# Tuning a nanobody against a DUF2442 protein

The target is a DUF2442 domain-containing protein from Acetobacteraceae: MIEEQRITGAHMAPGYRLHLTFADGAQGVVDLAPLVARGKVYRAIEAAPGAFRLVFDGTAIEWPDGAGDVVDFCADALRMQMVPARAAAE

The starting binder is a 118-residue nanobody: QVKLEESGGGLVQAGGSLRLSCAASGSLSSYKVIGWFRQAPGKEREFVADILISRNTPYYADSVKGRFTIYRDNYKNTVYLQMNSLKPEDTAVYYCNAVLRGSIVEYWGQGTQVTVSS

Computed backbone of the complex, before any changes:
């Protein structure tokens, strides 16, 4: 859409459940546990689940991996996959 | 949209080798990670190997370290799993799996059977 998805708030709950708030007020949860369970590519999330940053004015979220790289996700991809805070649609 | 096509499975005697191929749609540069999982009858699907596309860094399950090698060919947009010193316990359907850059969505291939006879 012409309007970029922009994350304005995030927190990591136990079990790698990432809670998100977007600029339009939408809220939801993304389950990152499947990715954390894959080998070591997503180990930065496992090592410090809450150590993310919102970058590019909230259009992405990233975890530094200690080697100068990042594990990152686009806000619009997260918006498409999140379970809204009210699981039944309003 | 994302398509993953596995090949290279078959029947081999213990101690033998096979090379699996996963042809990925589009350019490999679009992917964060491509890898392999396997599922034996009556067991859960388990991780085998991944390759981090941006850095060409492989990762392996402990059960396959030293015997399996994952690598890629950017020209063919294909990821390979070279399996050496195969054991009967390596018998499984092997699935290619991929995640695009910036995404959390996993894509799966149809699977290719590997059977290792004793």
């Amino acid at each position: 859409m012409i309007e970029e998805q922009r994350i304005t708030g995030a927190h990591m709950a136990p079990g790698y459940r990432l809670h998100l708030t977007f600029a339009d007020g939408a809220q939801g949860v993304v389950d990152l546990a499947p990715l954390v369970a894959r080998g070591k590519v997503y180990r930065a999330i496992e090592a410090a689940p809450g150590a993310f940053r919102l970058v590019f004015d909230g259009t992405a979220i990233e975890w530094p991996d200690g080697a100068g790289d990042v594990v990152d996700f686009c806000a619009d991809a997260l918006r498409m996959q999140m379970v809204p805070a009210r699981a039944a649609a309003e | 949209q994302v398509k993953l096509e596995e090949s290279g499975g078959g029947l081999v005697q213990a101690g033998g080798s096979l090379r699996l191929s996963c042809a990925a749609s589009g350019s490999l540069s679009s992917y964060k990670v491509i890898g392999w999982f396997r599922q034996a009858p009556g067991k859960e699907r388990e991780f085998v190997a991944d390759i981090l596309i941006s850095r060409n860094t492989p990762y392996y399950a402990d059960s396959v370290k030293g015997r399996f090698t994952i690598y890629r060919d950017n020209y063919k947009n294909t990821v390979y799993l070279q399996m050496n010193s195969l054991k009967p316990e390596d018998t499984a359907v092997y699935y290619c799996n991929a995640v695009l850059r910036g995404s959390i969505v996993e894509y799966w291939g149809q699977g290719t059977q590997v059977t290792v006879s004793s």

The site includes a target loop running from R38 to Y42, an acidic stretch around D69 and D72, and a hydrophobic patch formed by L35, F73 and L78. Numbering is sequential along each chain and follows no antibody scheme. Every structure and outcome here comes from computation, and none from measurement.

## Round 1: L52->F

Problem: Does CDR2 benefit from an aromatic ring at position 52?

Solution: L52->F comes out far behind the starting design in the prediction. The leucine rests against target V41, whereas the phenylalanine variant cannot be placed reliably. The ring may be too bulky for this spot.

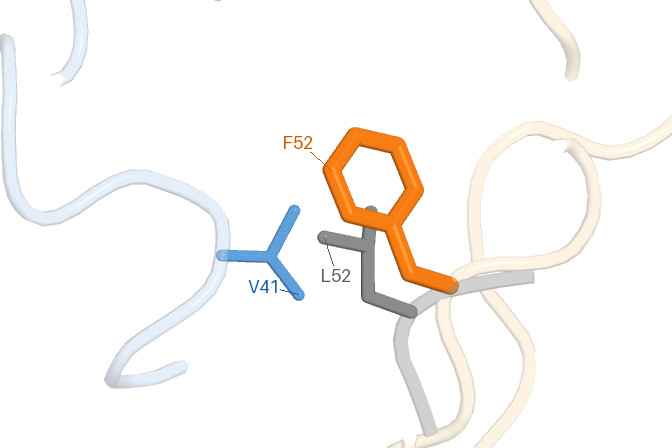
L52->F beside target V41, with the old side chain gray, the new one orange and the target blue. Only one of the repeated predictions is pictured each time, with dashes for its possible hydrogen bonds; the discussion ignores those that don't recur across predictions.

## Round 2: G102->I

Problem: What happens when the CDR3 glycine gains a branched side chain?

Solution: G102->I is predicted to diminish binding. The glycine makes a backbone-to-backbone hydrogen bond with C74 on a target strand, and the variant has no dependable pose. Branching so close to the backbone may disturb that pairing.

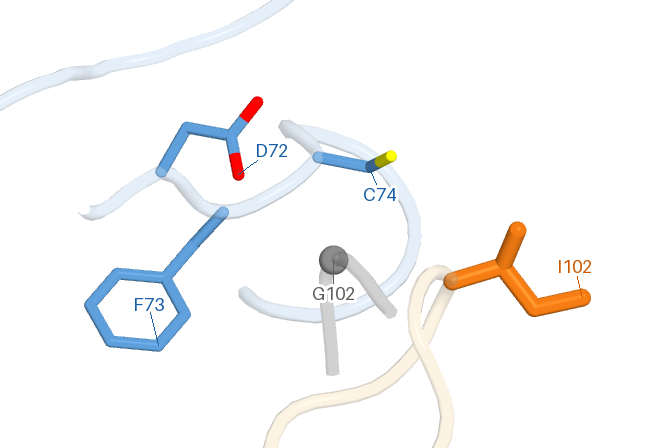
G102->I laid onto the earlier design's pose, with target D72, F73 and C74.

## Round 3: I104->L

Problem: How does the target's hydrophobic patch respond to an isomer of isoleucine?

Solution: I104->L falls behind the starting design in the prediction. In CDR3, isoleucine sits against target L35, F73 and Q81. Leucine keeps those neighbors and adds V30, A77 and L78, so the contacts alone do not explain the loss.

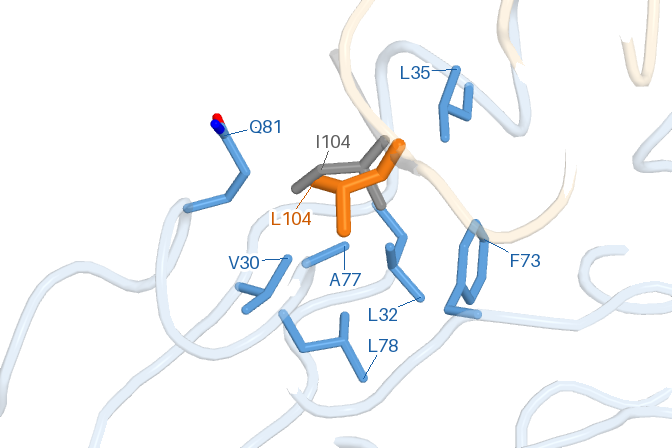
I104->L among target V30, L32, L35, F73, A77, L78 and Q81.

## Round 4: E106->Q

Problem: Does binder position 106 need its negative charge?

Solution: E106->Q is predicted to boost binding, and this design becomes the current lead. Glutamate forms a salt bridge with target R38. Glutamine still touches R38, while also meeting target L35 and hydrogen bonding to the backbone of P34.

Elsewhere, binder R55 loses its salt bridge to target D69, and binder V99 loses contact with target R38. An amide can donate a hydrogen bond where a carboxylate cannot, which may outweigh these losses.

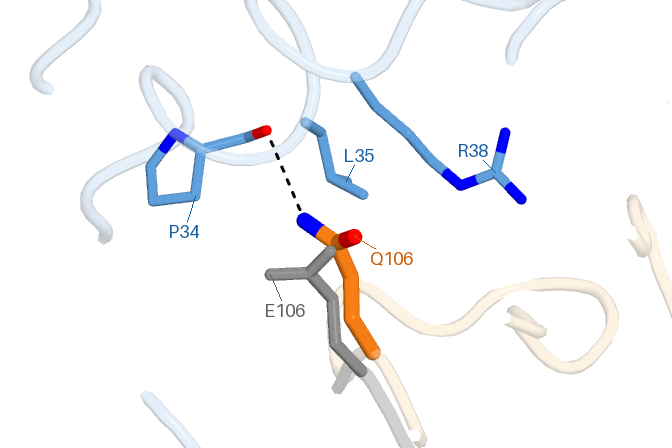
E106->Q with target P34, L35 and R38.

## Round 5: D50->Q

Problem: What does swapping an acid for an amide do in CDR2?

Solution: D50->Q lands far behind the current lead in the prediction. The aspartate's salt bridge to target R38 gives way to contacts with G39 and V41 and hydrogen bonds to the backbone of K40 and V41. Binder V33 also leaves target R38, and binder L52 leaves target D69. The new bonds apparently cannot replace the charge pair.

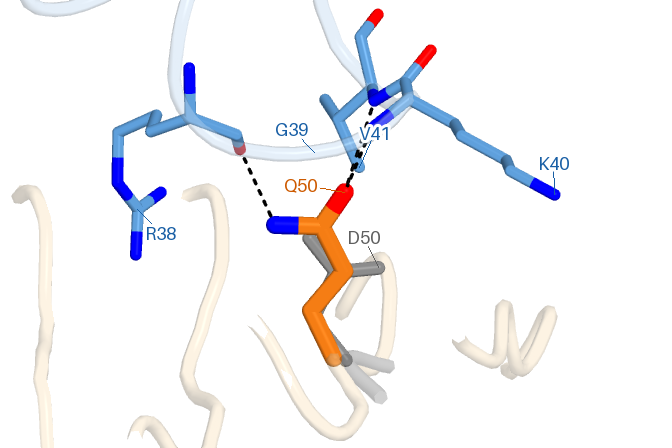
D50->Q with target R38, G39, K40 and V41.

## Round 6: I104->L

Problem: Does leucine behave differently now that the binder carries Q106?

Solution: This time I104->L is predicted to diminish binding sharply. Leucine retains target L35, F73 and Q81 and adds L78. Binder K32 and R55 gain salt bridges to target D72 and D69, respectively, and binder D50 meets target V41. These gains do not account for the result, though isoleucine's shape may simply fit better.

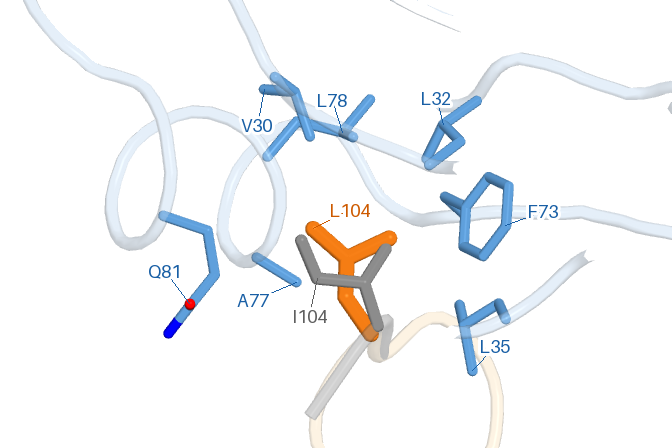
I104->L with target V30, L32, L35, F73, A77, L78 and Q81.

## Round 7: G102->L

Problem: Is there room for leucine at binder position 102?

Solution: G102->L comes out about level in the prediction, so the current lead keeps glycine. Leucine preserves the backbone hydrogen bond to target C74 and lies against D72, F73 and C74. It branches farther from the backbone than isoleucine, which may be why it is tolerated.

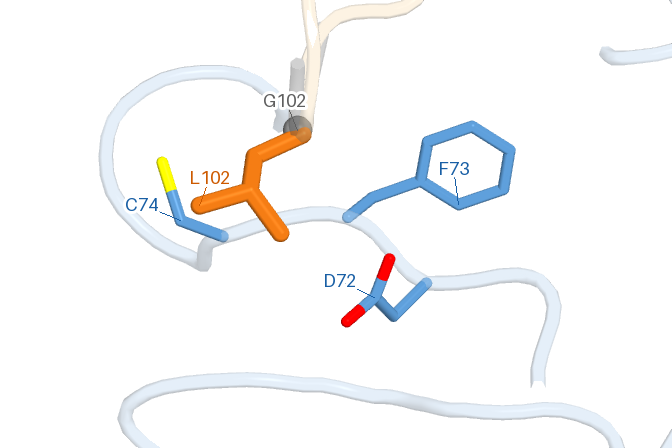
G102->L beside target D72, F73 and C74.

## Round 8: V33->H

Problem: How does a polar ring fare in CDR1?

Solution: The prediction puts V33->H far behind. Valine nestles against target R38 and V41, but the histidine variant yields no trustworthy complex. A larger, more polar side chain probably fits poorly against this loop.

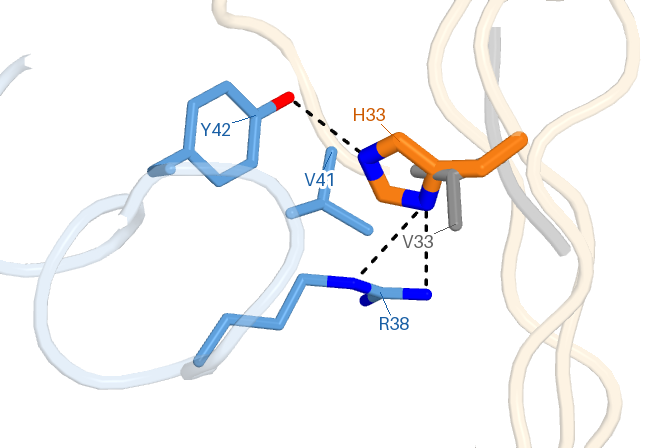
V33->H with target R38, V41 and Y42.

## Round 9: V33->E

Problem: Can an acid at binder position 33 make use of nearby target R38?

Solution: V33->E is predicted to diminish binding greatly. The variant's placement is too uncertain to show any salt bridge. Valine's nonpolar contact with target R38 and V41 may matter more than a matching charge.

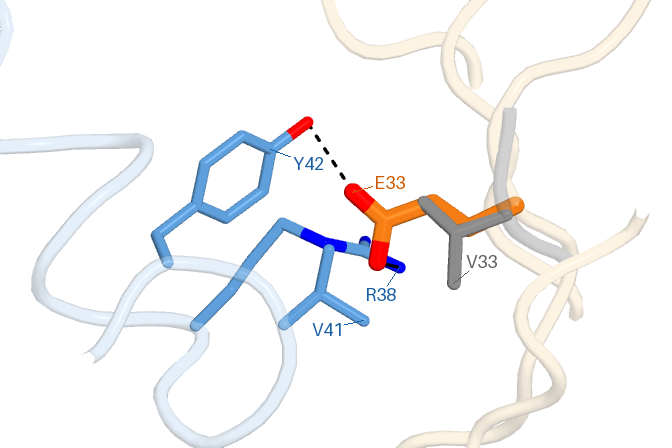
V33->E with target R38, V41 and Y42.

## Round 10: G102->S

Problem: What about a small, polar side chain at binder position 102?

Solution: G102->S trails the current lead by a wide margin in the prediction. The backbone hydrogen bond to target C74 disappears, and serine only grazes target A77. Binder L52 also loses target D69. Since leucine keeps the bond and holds level, backbone pairing seems more important here than size.

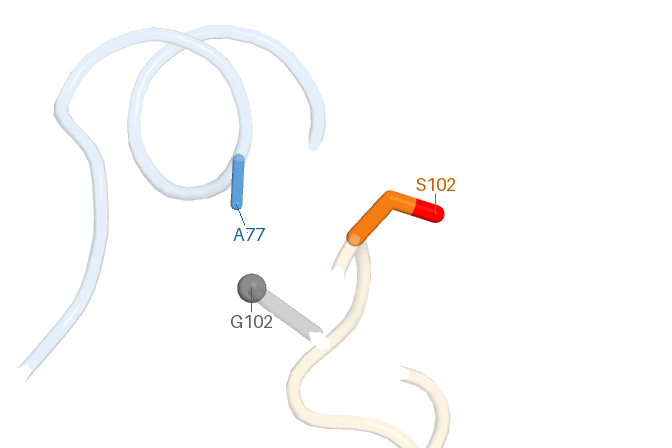
G102->S near target A77, with the old binder laid onto the new pose.

## Round 11: V33->D

Problem: Does a shorter acid suit binder position 33?

Solution: V33->D comes out far behind in the prediction. Where valine simply touches target R38 and V41, aspartate forms a salt bridge with R38, contacts V41 and Y42, and hydrogen bonds to Y42. Binder Q106 gains a hydrogen bond to target R38, while binder L52 loses target D69.

These mostly favorable contacts leave the drop unexplained. One possibility is the cost of burying a charge where valine used to sit.

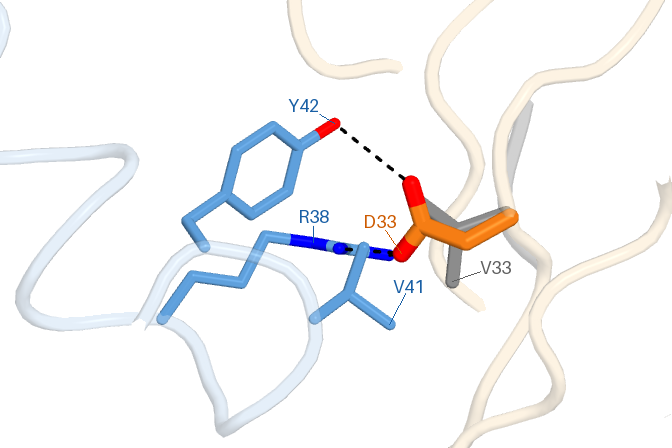
V33->D with target R38, V41 and Y42.

## Round 12: I104->F

Problem: Can the target's hydrophobic patch take an aromatic ring?

Solution: A large loss of binding is predicted for I104->F. Phenylalanine keeps target F73 and Q81 and reaches V30, L32 and L78, but gives up L35. Leucine retains L35 and also falls behind, so a preference for isoleucine's shape is the likelier common explanation.

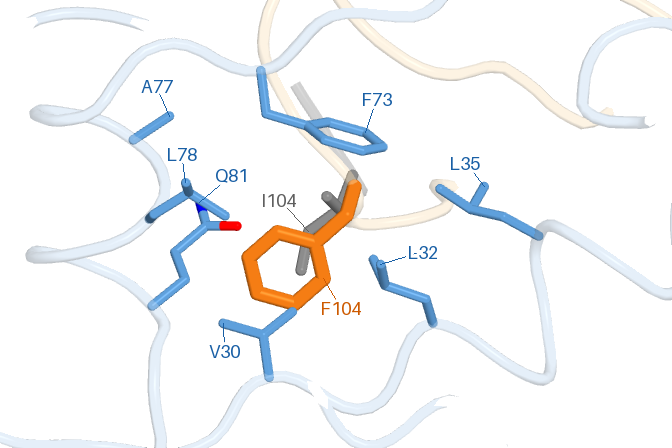
I104->F among target V30, L32, L35, F73, A77, L78 and Q81.

## Round 13: S103->R

Problem: What does a long, positive side chain do at binder position 103?

Solution: S103->R comes out ahead in the prediction and joins Q106 in the current lead. Serine only brushes target L35, Y42, F73 and A77. Arginine forms a salt bridge with D76 on a target helix and leans on A77. Next door, binder I104 gains contact with target L78. Arginine's reach and charge seem to put an underused position to work.

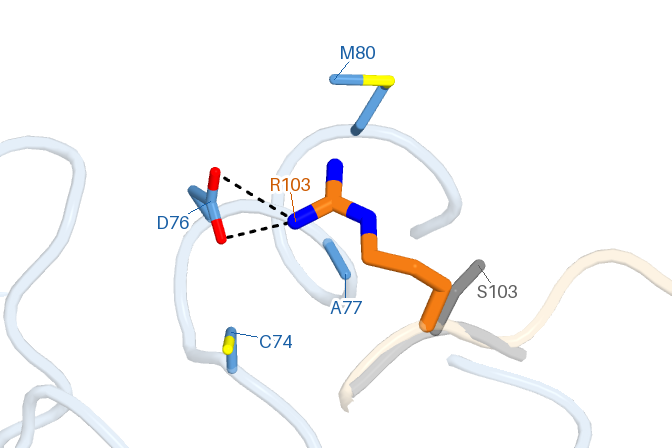
S103->R with target C74, D76, A77 and M80.

## Round 14: D50->N

Problem: Can a neutral residue of similar size stand in for binder D50?

Solution: D50->N is predicted to diminish binding severely, and no reliable binding mode emerges. Asparagine resembles aspartate in shape but cannot form its salt bridge with target R38. Together with the glutamine result, this suggests that the charge itself matters.

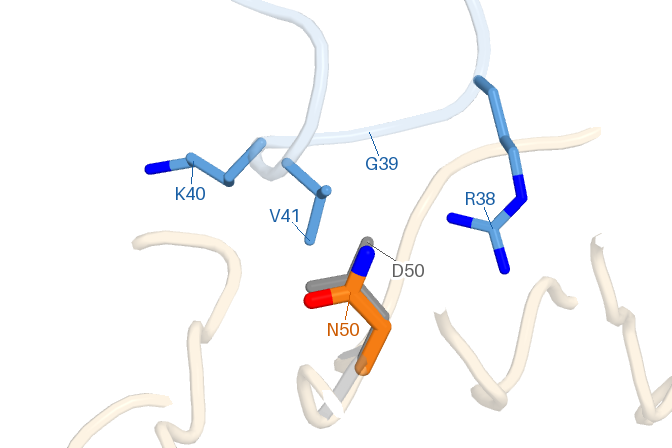
D50->N laid onto the earlier design's pose, with target R38, G39, K40 and V41.

## Round 15: Y59->E

Problem: How does an acid compare with tyrosine beside target K40?

Solution: Y59->E is predicted to boost binding and enters the current lead alongside R103 and Q106. The CDR2 tyrosine lies against target K40 and V41. Glutamate contacts G39 and K40 and hydrogen bonds to the K40 backbone, while binder L52 loses target V41. The new bond and the loop's positive charge may both help, although no salt bridge appears.

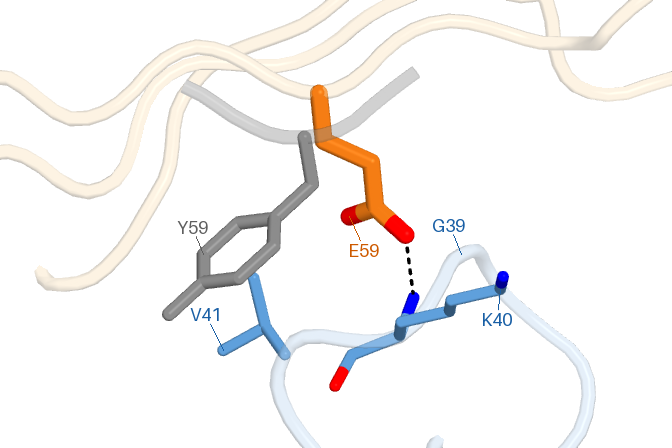
Y59->E with target G39, K40 and V41.

## Round 16: V33->I

Problem: What does one extra carbon do at binder position 33?

Solution: V33->I comes out behind in the prediction, so valine stays. Isoleucine keeps target R38 but trades V41 for Y42. Binder L52 regains target V41, and binder R55 hydrogen bonds to the backbone of target A67, while the nanobody's framework residue F47 loses target G39. Even modest extra bulk seems to shift the fit against this loop.

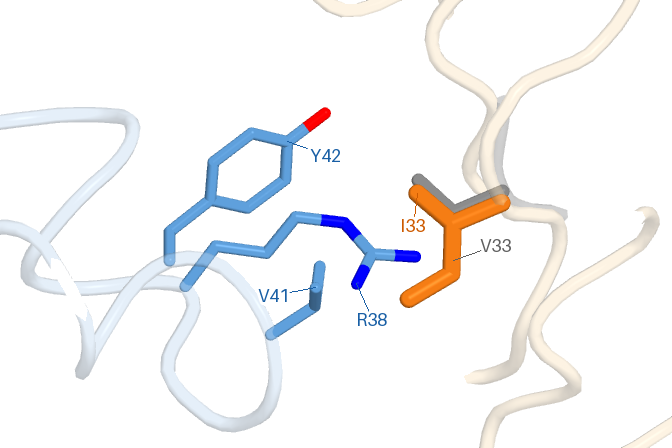
V33->I with target R38, V41 and Y42.

## The final design: Y59->E + S103->R + E106->Q

The best design carries these three changes and comes out far ahead of the start in the prediction, with a confidently modelled interface.

Its sequence is: QVKLEESGGGLVQAGGSLRLSCAASGSLSSYKVIGWFRQAPGKEREFVADILISRNTPEYADSVKGRFTIYRDNYKNTVYLQMNSLKPEDTAVYYCNAVLRGRIVQYWGQGTQVTVSS

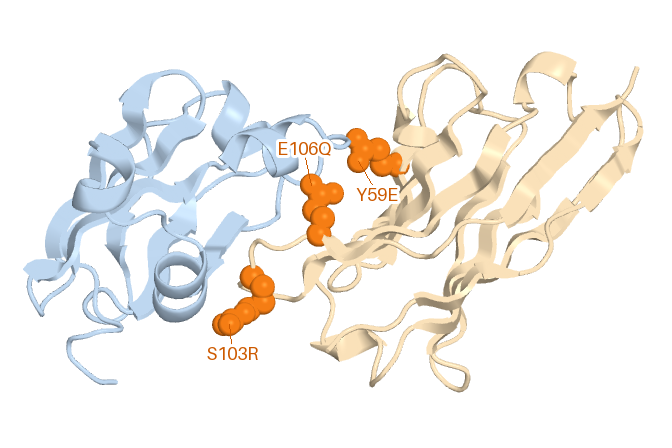
The whole final complex, with the target pale blue, the binder pale orange and the side chains of Y59->E + S103->R + E106->Q as orange spheres.

## What this target wants

At the target's R38 loop, the predictions favor aspartate at binder position 50 for the salt bridge, and a small, nonpolar valine at 33. Binder F37 and N97 also contact that arginine, though neither is varied here. Glutamate at binder position 59 suits the backbone of target K40.

Along CDR3, they favor a residue at 102 that preserves backbone pairing with target C74, as glycine and leucine do. They also favor arginine at 103 to reach target D76, isoleucine at 104 for the hydrophobic patch, and glutamine at 106 to bond with the backbone of target P34.

The predictions argue against neutralizing binder D50, adding bulk or charge at 33, phenylalanine at 52, isoleucine or serine at 102, and leucine or phenylalanine at 104. Extra contacts alone are a poor guide, and each salt bridge needs judging in its own setting: binder D50 and E106 both start out paired with target R38, yet an amide is predicted to help only at 106.